# Substitutions in a minibinder against a Roadblock/LC7 domain protein

The target was an archaeal Roadblock/LC7 domain-containing protein.

Target sequence: MEEFVVSDLAKMVNVKNAAMLDDNGFIIAAQPDDKKTKNMLAKLAEIHYISNEFQQTSIITETLILIVNRLTGGNTLIVGCDSNSNLGLVRQEIDSAVSRLDSYLQSKQR

Starting minibinder: NKKPKVSKILLGLEKDEGKIYLVAYAFDKNGKPDMSIAASLKSGPFTKKSRKAAVKMLKKAVKIFNEDQ

Here is the predicted structure of the unmutated complex.
């Protein structure tokens, strides 16, 4: 479920890595699922936790684009993309995935 | 030669696909762009709190990425 969506996102063109965190900030799914990737994403998640008011945050650097989304129930989706990615296109793809995840998570909470 | 500290942060608004993003841009002392953060709210307008948060997030991001290099 969470692992499937994270794996699916990580297969997209230009996506380097993806992870989902629970409402306590613990990684519950990551792709690649290795220590280096998980440590990096957990560190970058600190940026997200500075504020709770933003629905989506894009961090644009010379080497990486990171897109962070708040999900229903307090989970967080983090997607890392190549710095040469089309930001608008990547946002569209991630927004679609978030919408499907939110629908799923709402039905699960019932 | 070495990555200088961020000396200036500018805030702006960008529109993409009908959504408005609050954007914080980081520049070095020579005016060269470094990195940026673009954020959207779940609902409501950007406030002074939103602007302060975006600046904090950008500063944190700069710190993390400089440490990883």
């Amino acid at each position: 479920m969470e692992e499937f969506v994270v794996s699916d996102l990580a297969k997209m063109v230009n996506v380097k890595n993806a992870a989902m965190l629970d409402d306590n900030g613990f990684i519950i799914a990551a792709q690649p699922d290795d220590k280096k990737t998980k440590n990096m994403l957990a560190k970058l998640a600190e940026i997200h936790y500075i504020s709770n008011e933003f629905q989506q945050t894009s961090i644009i650097t010379e080497t990486l684009i990171l897109i962070v989304n708040r999900l229903t129930g307090g989970n967080t989706l983090i997607v890392g993309c190549d710095s040469n990615s089309n930001l608008g296109l990547v946002r569209q793809e991630i927004d679609s995935a978030v919408s499907r995840l939110d629908s799923y998570l709402q039905s699960k909470q019932r | 030669n070495k990555k200088p500290k961020v000396s200036k942060i500018l805030l702006g608004l960008e529109k993409d696909e009908g959504k408005i993003y609050l954007v914080a841009y980081a520049f070095d002392k020579n005016g060269k762009p470094d990195m940026s953060i673009a954020a959207s709210l779940k609902s409501g307008p950007f406030t002074k709190k939103s602007r302060k948060a975006a600046v904090k997030m950008l500063k944190k991001a700069v710190k993390i990425f400089n440490e990883d290099q």

All structures and effects on binding described here were computed, and none has been tested by experiment.

1. The modeled complex suggested that I37T, A39G and F46W together greatly loosened binding relative to the starting sequence, which remained the template. In the binder's third strand, I37 had rested against target I59 and A39 against target F54, which loop residue F46 also touched. None of the replacements kept a steady contact, and binder S40 lost its backbone hydrogen bond to target Q55. The loss of nonpolar packing probably outweighed the salt bridges gained elsewhere.

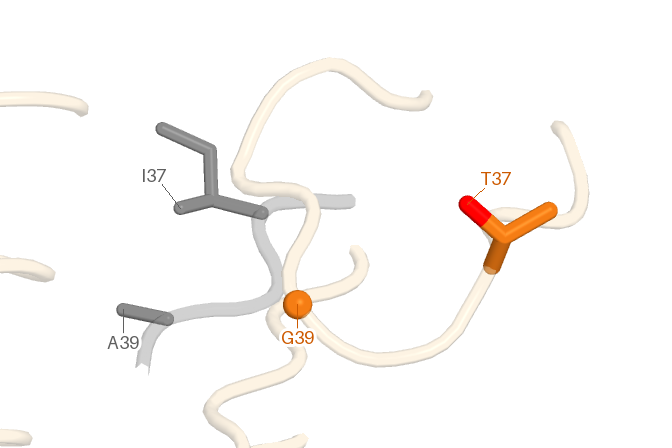
I37T and A39G, with the old binder laid onto the new pose, old side chains gray and new ones orange, and no target residue (blue in close-ups) near enough to be drawn. Dashes in these pictures mark polar contacts in a single prediction; a bond that most other predictions lack is treated as absent in the text.

2. For A38S, the predicted verdict was neutral for binding, and the template was kept. This third-strand position retained its backbone hydrogen bond with target S58, while the serine added a hydrogen bond to target R91. A new polar contact can bring little net gain, because both partners must give up bonds to water.

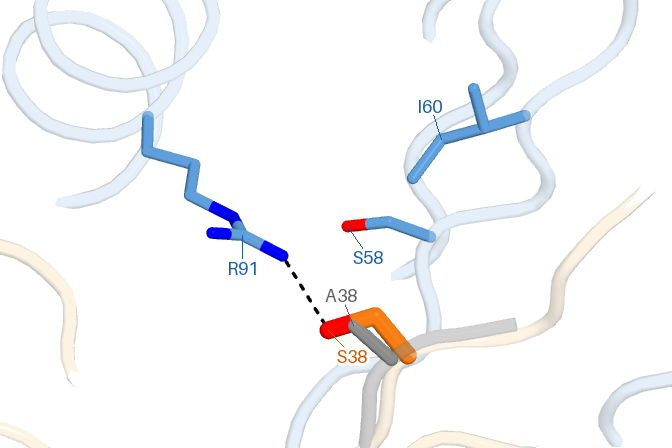
A38S with target S58, I60 and R91.

3. Placed in the template, D16Y, L22P and I64W were predicted to be strongly unfavorable to binding and were dropped. Binder D16, in the first strand, had formed a salt bridge with target R91, and helix residue I64 had lain against target K43 and I47. L22 had no regular target contact, but proline lacks a backbone NH and may have disrupted the second strand. The design could not be placed reliably on the target, so the cause stayed uncertain.

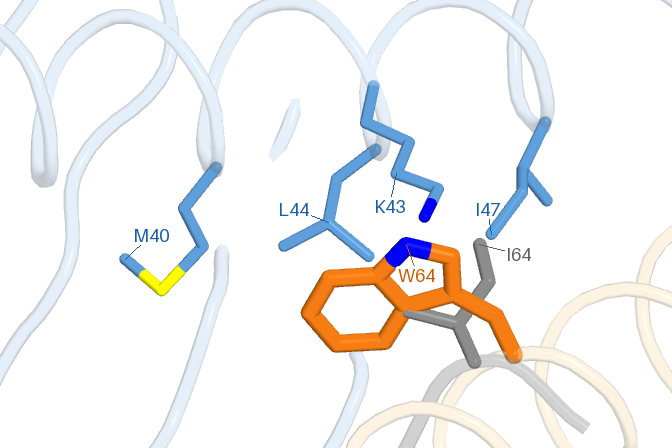
I64W with target M40, K43, L44 and I47.

4. The model suggested that A39L tightened binding, and this design became the template. Alanine in the third strand had reached only target F54, whereas leucine reached both F54 and T57. New contacts also formed between binder M35 and target I59, binder K42 and target R70, and binder M57 and target H48. The larger nonpolar side chain probably filled space that alanine had left open.

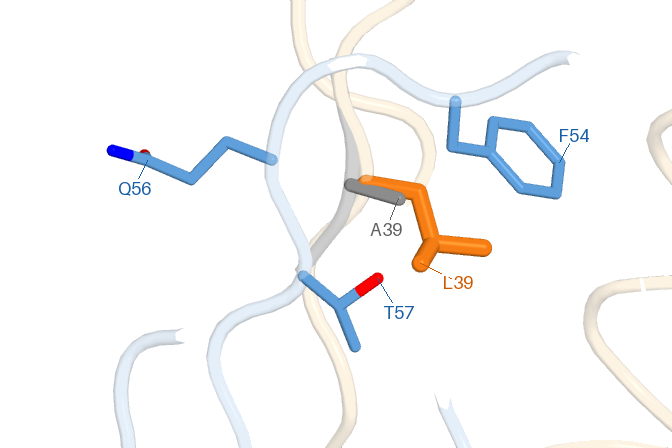
A39L with target F54, Q56 and T57.

5. The substitution L41N was computed to be neutral for binding and was not adopted. Leucine, in the loop after the third strand, had leaned on target E53 and F54, while asparagine only grazed those residues and Q55. The leucine's packing apparently contributed little.

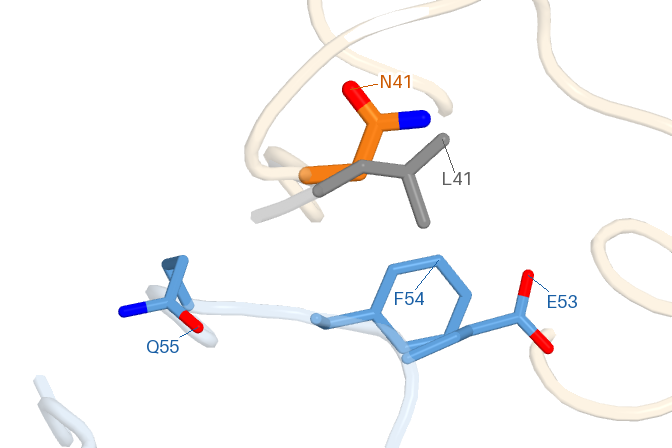
L41N with target E53, F54 and Q55.

6. A38L, F46H and F65S together seemed unfavorable to binding in the model, so the template stood. Binder L38 kept the backbone bond to target S58 and added contact with target I60. However, H46 in the loop no longer held target F54, and S65 in the helix gave up the phenylalanine's contacts with target L44, T61 and L64. Removing the nonpolar rings was the likely cost, though their separate effects were unresolved.

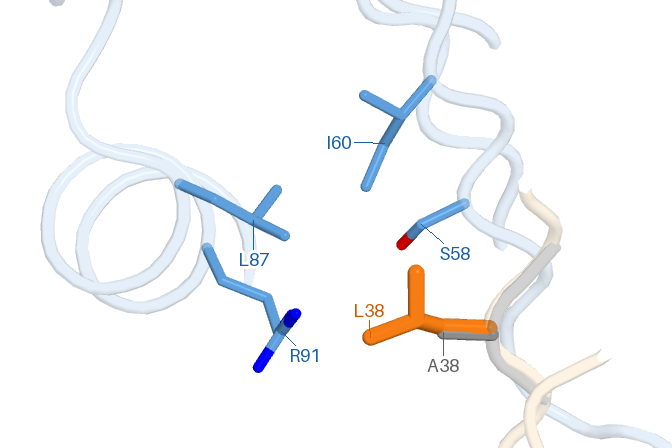
A38L with target S58, I60, L87 and R91.

7. The modeled complex indicated that E17D left binding about the same, and the template kept E17. Both acids at this binder loop position only brushed target Q92, so shortening the side chain had little contact to disturb.

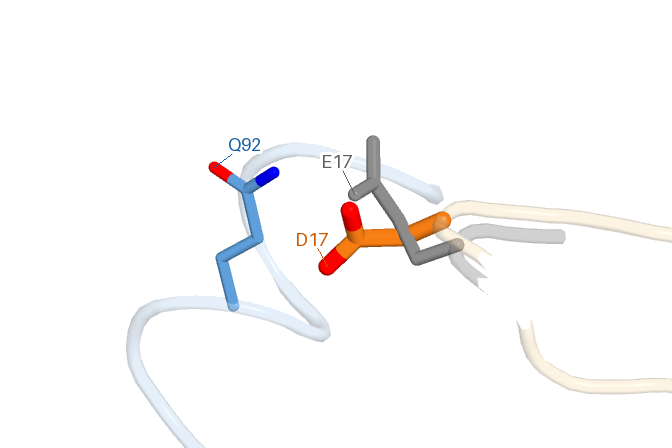
E17D with target Q92.

8. For K19L, Y21N and F65Y, the predicted verdict was strongly destabilizing for binding, and the design was set aside. In the binder's second strand, the substitutions removed the salt bridge from K19 to target D95 and the packing of Y21 against target R91. Binder Y65 also lost the helix's hold on target L44, T61 and L64. The binder shifted, so that A38 replaced S36 as the backbone partner of target I60, and binder D16 parted from target R91. The lost side-chain contacts may together have helped keep the strands in register.

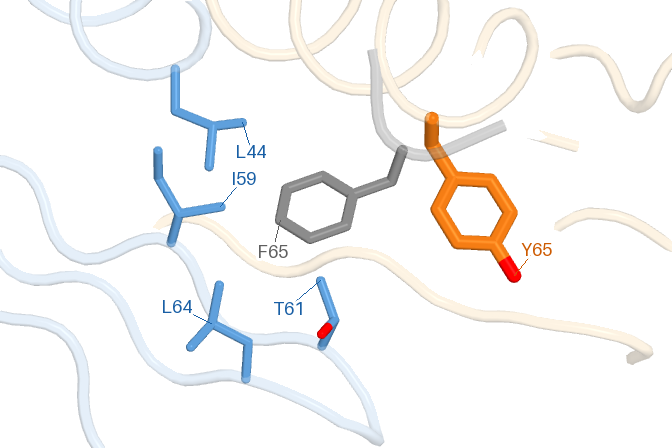
F65Y with target L44, I59, T61 and L64.

9. P4Y appeared favorable to binding in the model and was carried forward with A39L as the new template. Proline in the binder's N-terminal loop had made no lasting target contact, and tyrosine only skimmed target T61, E62 and T63. Elsewhere, binder I64 gained contact with target L44, while binder D34 came near the like-charged target E62. These mixed changes did not clearly explain the improvement.

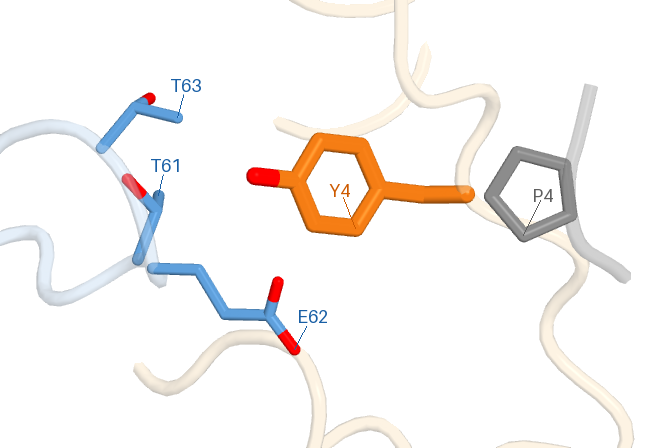
P4Y with target T61, E62 and T63.

10. The model suggested that Y4V, S36H and M57Q loosened binding, leaving the template in place. Binder V4 lost the light touch on the target loop, while H36 kept the strand's backbone bond to target I60 and also packed against it. In the binder helix, M57 had spanned target I47, H48, I50, F54 and T57. Glutamine lost target H48 but formed hydrogen bonds to target T57 and the I47 backbone. An amide may have suited this largely nonpolar patch poorly, although M57Q was not tested alone.

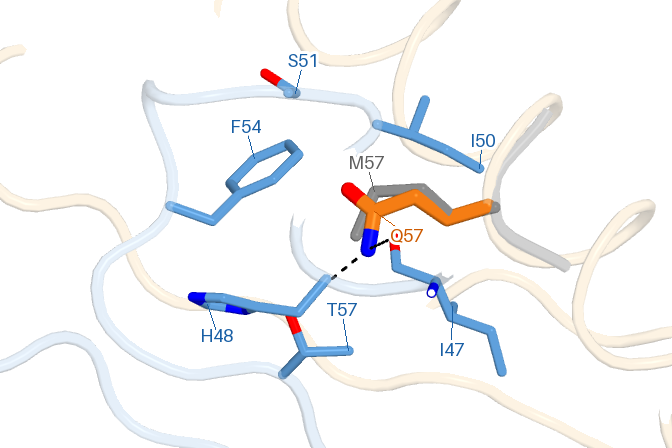
M57Q with target I47, H48, I50, S51, F54 and T57.

11. The single substitution I37Q was computed to be strongly destabilizing for binding and was rejected. Isoleucine had sat against T57 and I59 of the target strand, whereas glutamine found no stable partner. Binder F46, S50 and M57 also lost contacts with target F54, E53 and H48, respectively. A branched, nonpolar side chain here probably both favored the strand conformation and seated the surrounding interface.

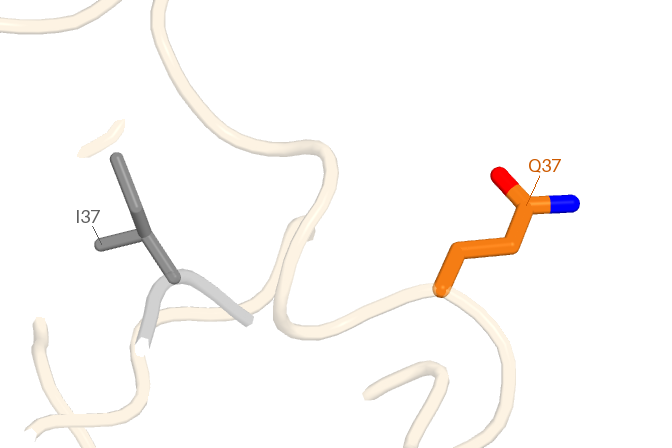
I37Q, with the old binder laid onto the new pose and no target residue near enough to be drawn.

12. L41N, now placed in the template carrying Y4, seemed inconsequential for predicted binding and was again left out. As before, the leucine's packing against target E53 and F54 gave way to glancing contacts with target E53, F54 and Q55. The same result in two backgrounds suggested that this loop position did not depend on leucine.

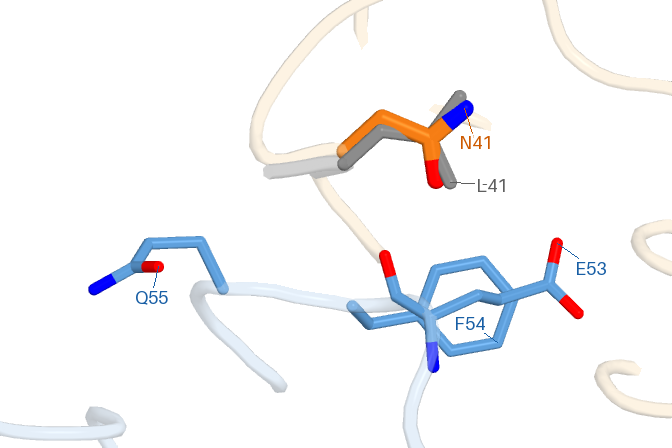
L41N in the Y4 template, with target E53, F54 and Q55.

13. The modeled complex suggested that E17K did not appreciably change binding, and the template stood. Binder E17 had formed a hydrogen bond with target Q92 in this template, while lysine lay at the fringe of target G88 and Q92. Tolerance of both a lost bond and a reversed charge pointed to a peripheral role.

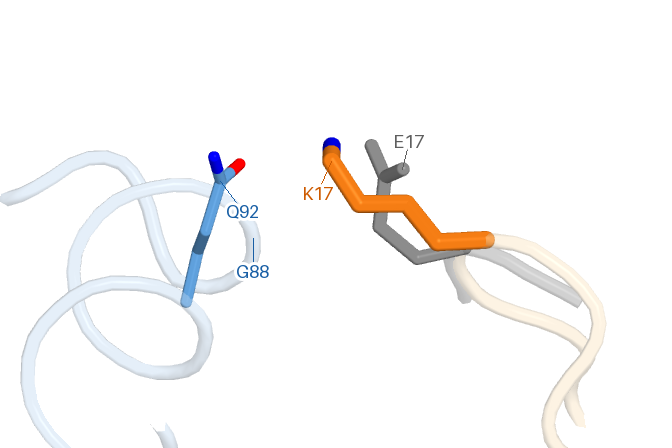
E17K with target G88 and Q92.

14. For F65W, the predicted verdict was destabilizing for binding, so phenylalanine stayed. From the binder helix, F65 had nestled among target L44, I59, T61 and L64. Tryptophan retained only T61 and L64 of that group, and binder M57 lost target H48. The larger ring probably fitted the site less well, despite also being aromatic.

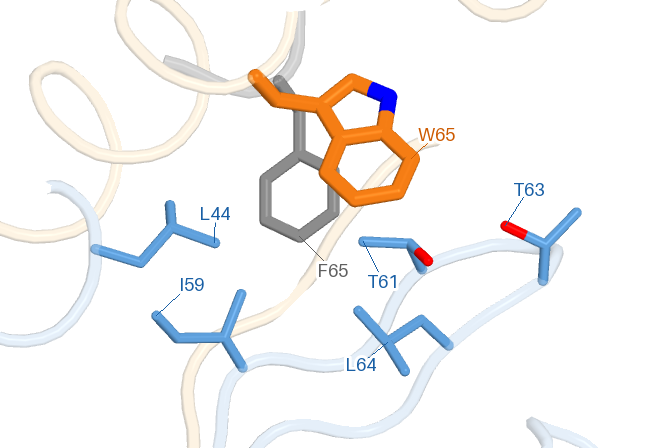
F65W with target L44, I59, T61, T63 and L64.

15. D34F, P45K and D68L together appeared favorable to predicted binding, and all three entered the template. In the third strand, D34F removed a negative charge near target E62, leaving a ring in faint contact with target I60, T61 and E62. Binder loop position 45 had no steady partner before or after. In the helix, D68L exchanged a salt bridge with target K43 for packing against target M40 and L44. Binder Y4 also gained a hydrogen bond to target E62, and binder A61 reached target I59. Relief of repulsion and a longer nonpolar helix face were both plausible causes.

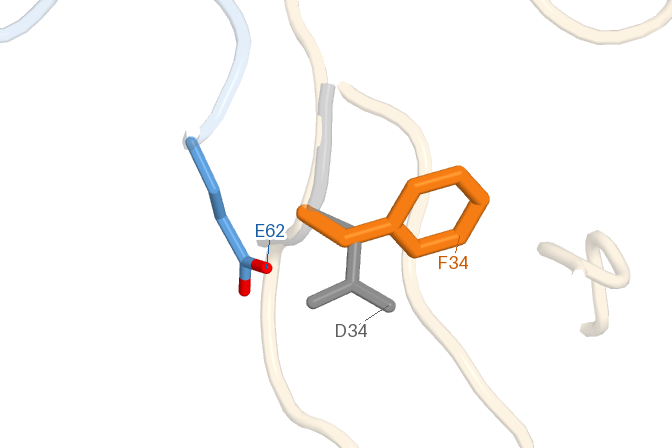
D34F with target E62.

16. The model indicated that F34E left binding essentially unchanged, and F34 was retained. Glutamate only grazed target T61. Binder Y4 moved its hydrogen bond from target E62 to T61, and binder K2 came against target E62. Since an acid could return to position 34 without clear cost, the previous gain probably did not depend on the ring.

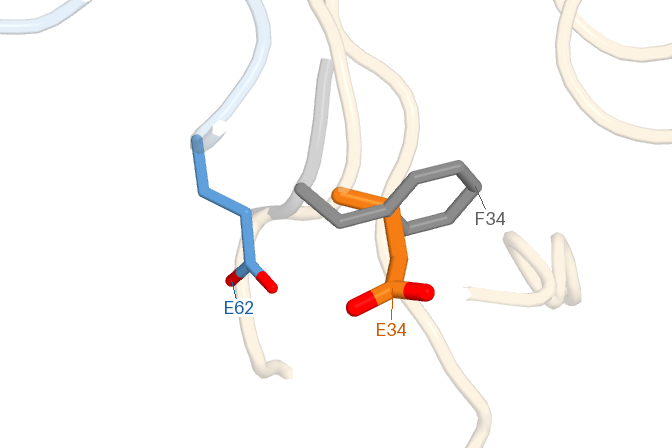
F34E with target E62.

17. K32R was computed to be neutral for binding and was not carried forward. Lysine in this binder loop had formed a salt bridge with target E62, which arginine did not maintain. Salt bridges from flexible loops often contribute little, and this one appeared dispensable.

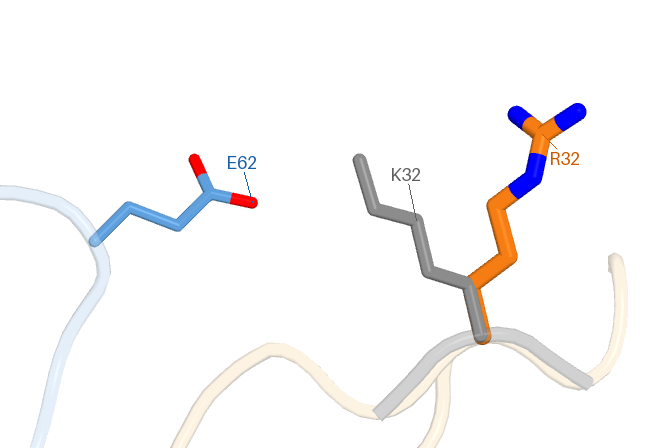
K32R with target E62.

18. Placed in the template, F34T seemed inconsequential for modeled binding and was not adopted. The ring's light contacts with target I60, T61 and E62 shrank to a light contact with T61. Binder Y4 settled against target T61 and switched its hydrogen bond from target E62 to T63. Position 34 thus accepted aromatic, acidic and small polar side chains about equally.

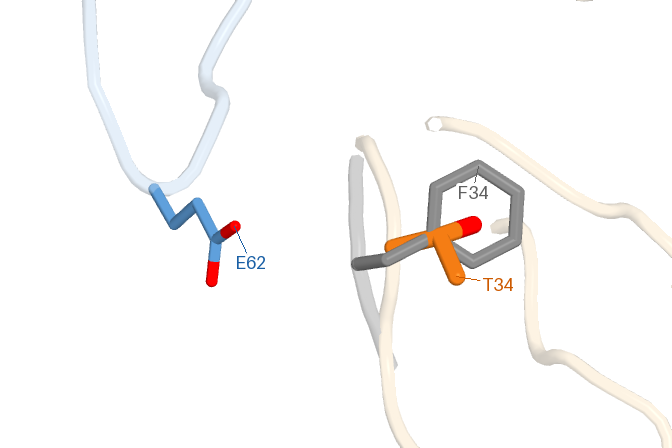
F34T with target E62.

The best design overall was design 15, which carried P4Y, D34F, A39L, P45K and D68L and was predicted to bind far better than the starting minibinder.

Final sequence: NKKYKVSKILLGLEKDEGKIYLVAYAFDKNGKPFMSIALSLKSGKFTKKSRKAAVKMLKKAVKIFNELQ

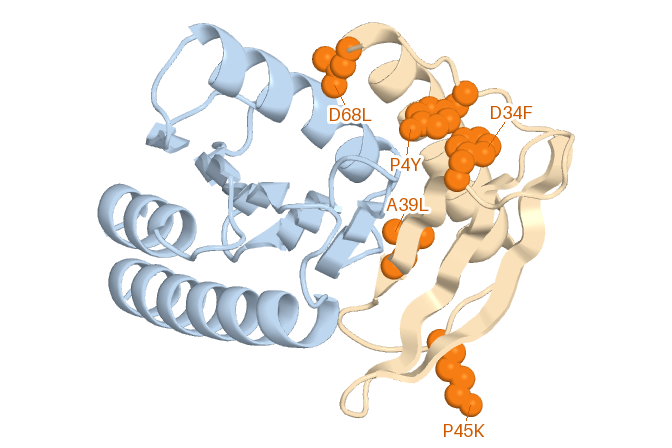
The final complex, with the target pale blue, the binder pale orange and the side chains that differ from the start as orange spheres.

Against this target, the predictions favored a binder whose third strand paired with the target's strand, through backbone hydrogen bonds from binder S36, A38 and S40 to target I60, S58 and Q55/Q56. Single substitutions gave the clearest evidence for three nonpolar positions around that pairing. Binder position 37 favored isoleucine against target T57 and I59, position 39 favored leucine over alanine against target F54 and T57, and position 65 favored phenylalanine against target L44, T61 and L64. Tyrosine was also preferred to proline at binder position 4, for less clear reasons.

Evidence for other positions came only from combined substitutions. It was consistent with keeping binder F46, M57, I64 and L68 as a nonpolar surface facing the target from M40 to F54. It also supported an acid at binder position 16 and an aromatic ring at 21 beside target R91, with a base at binder position 19 opposite target D95. Binder positions 17, 32, 34 and 41 tolerated the single substitutions tried, as did 38 with serine. The predictions argued against polar side chains at binder position 37, against a larger or more polar residue at 65, and, less directly, against proline within a strand or trading nonpolar packing for hydrogen bonds.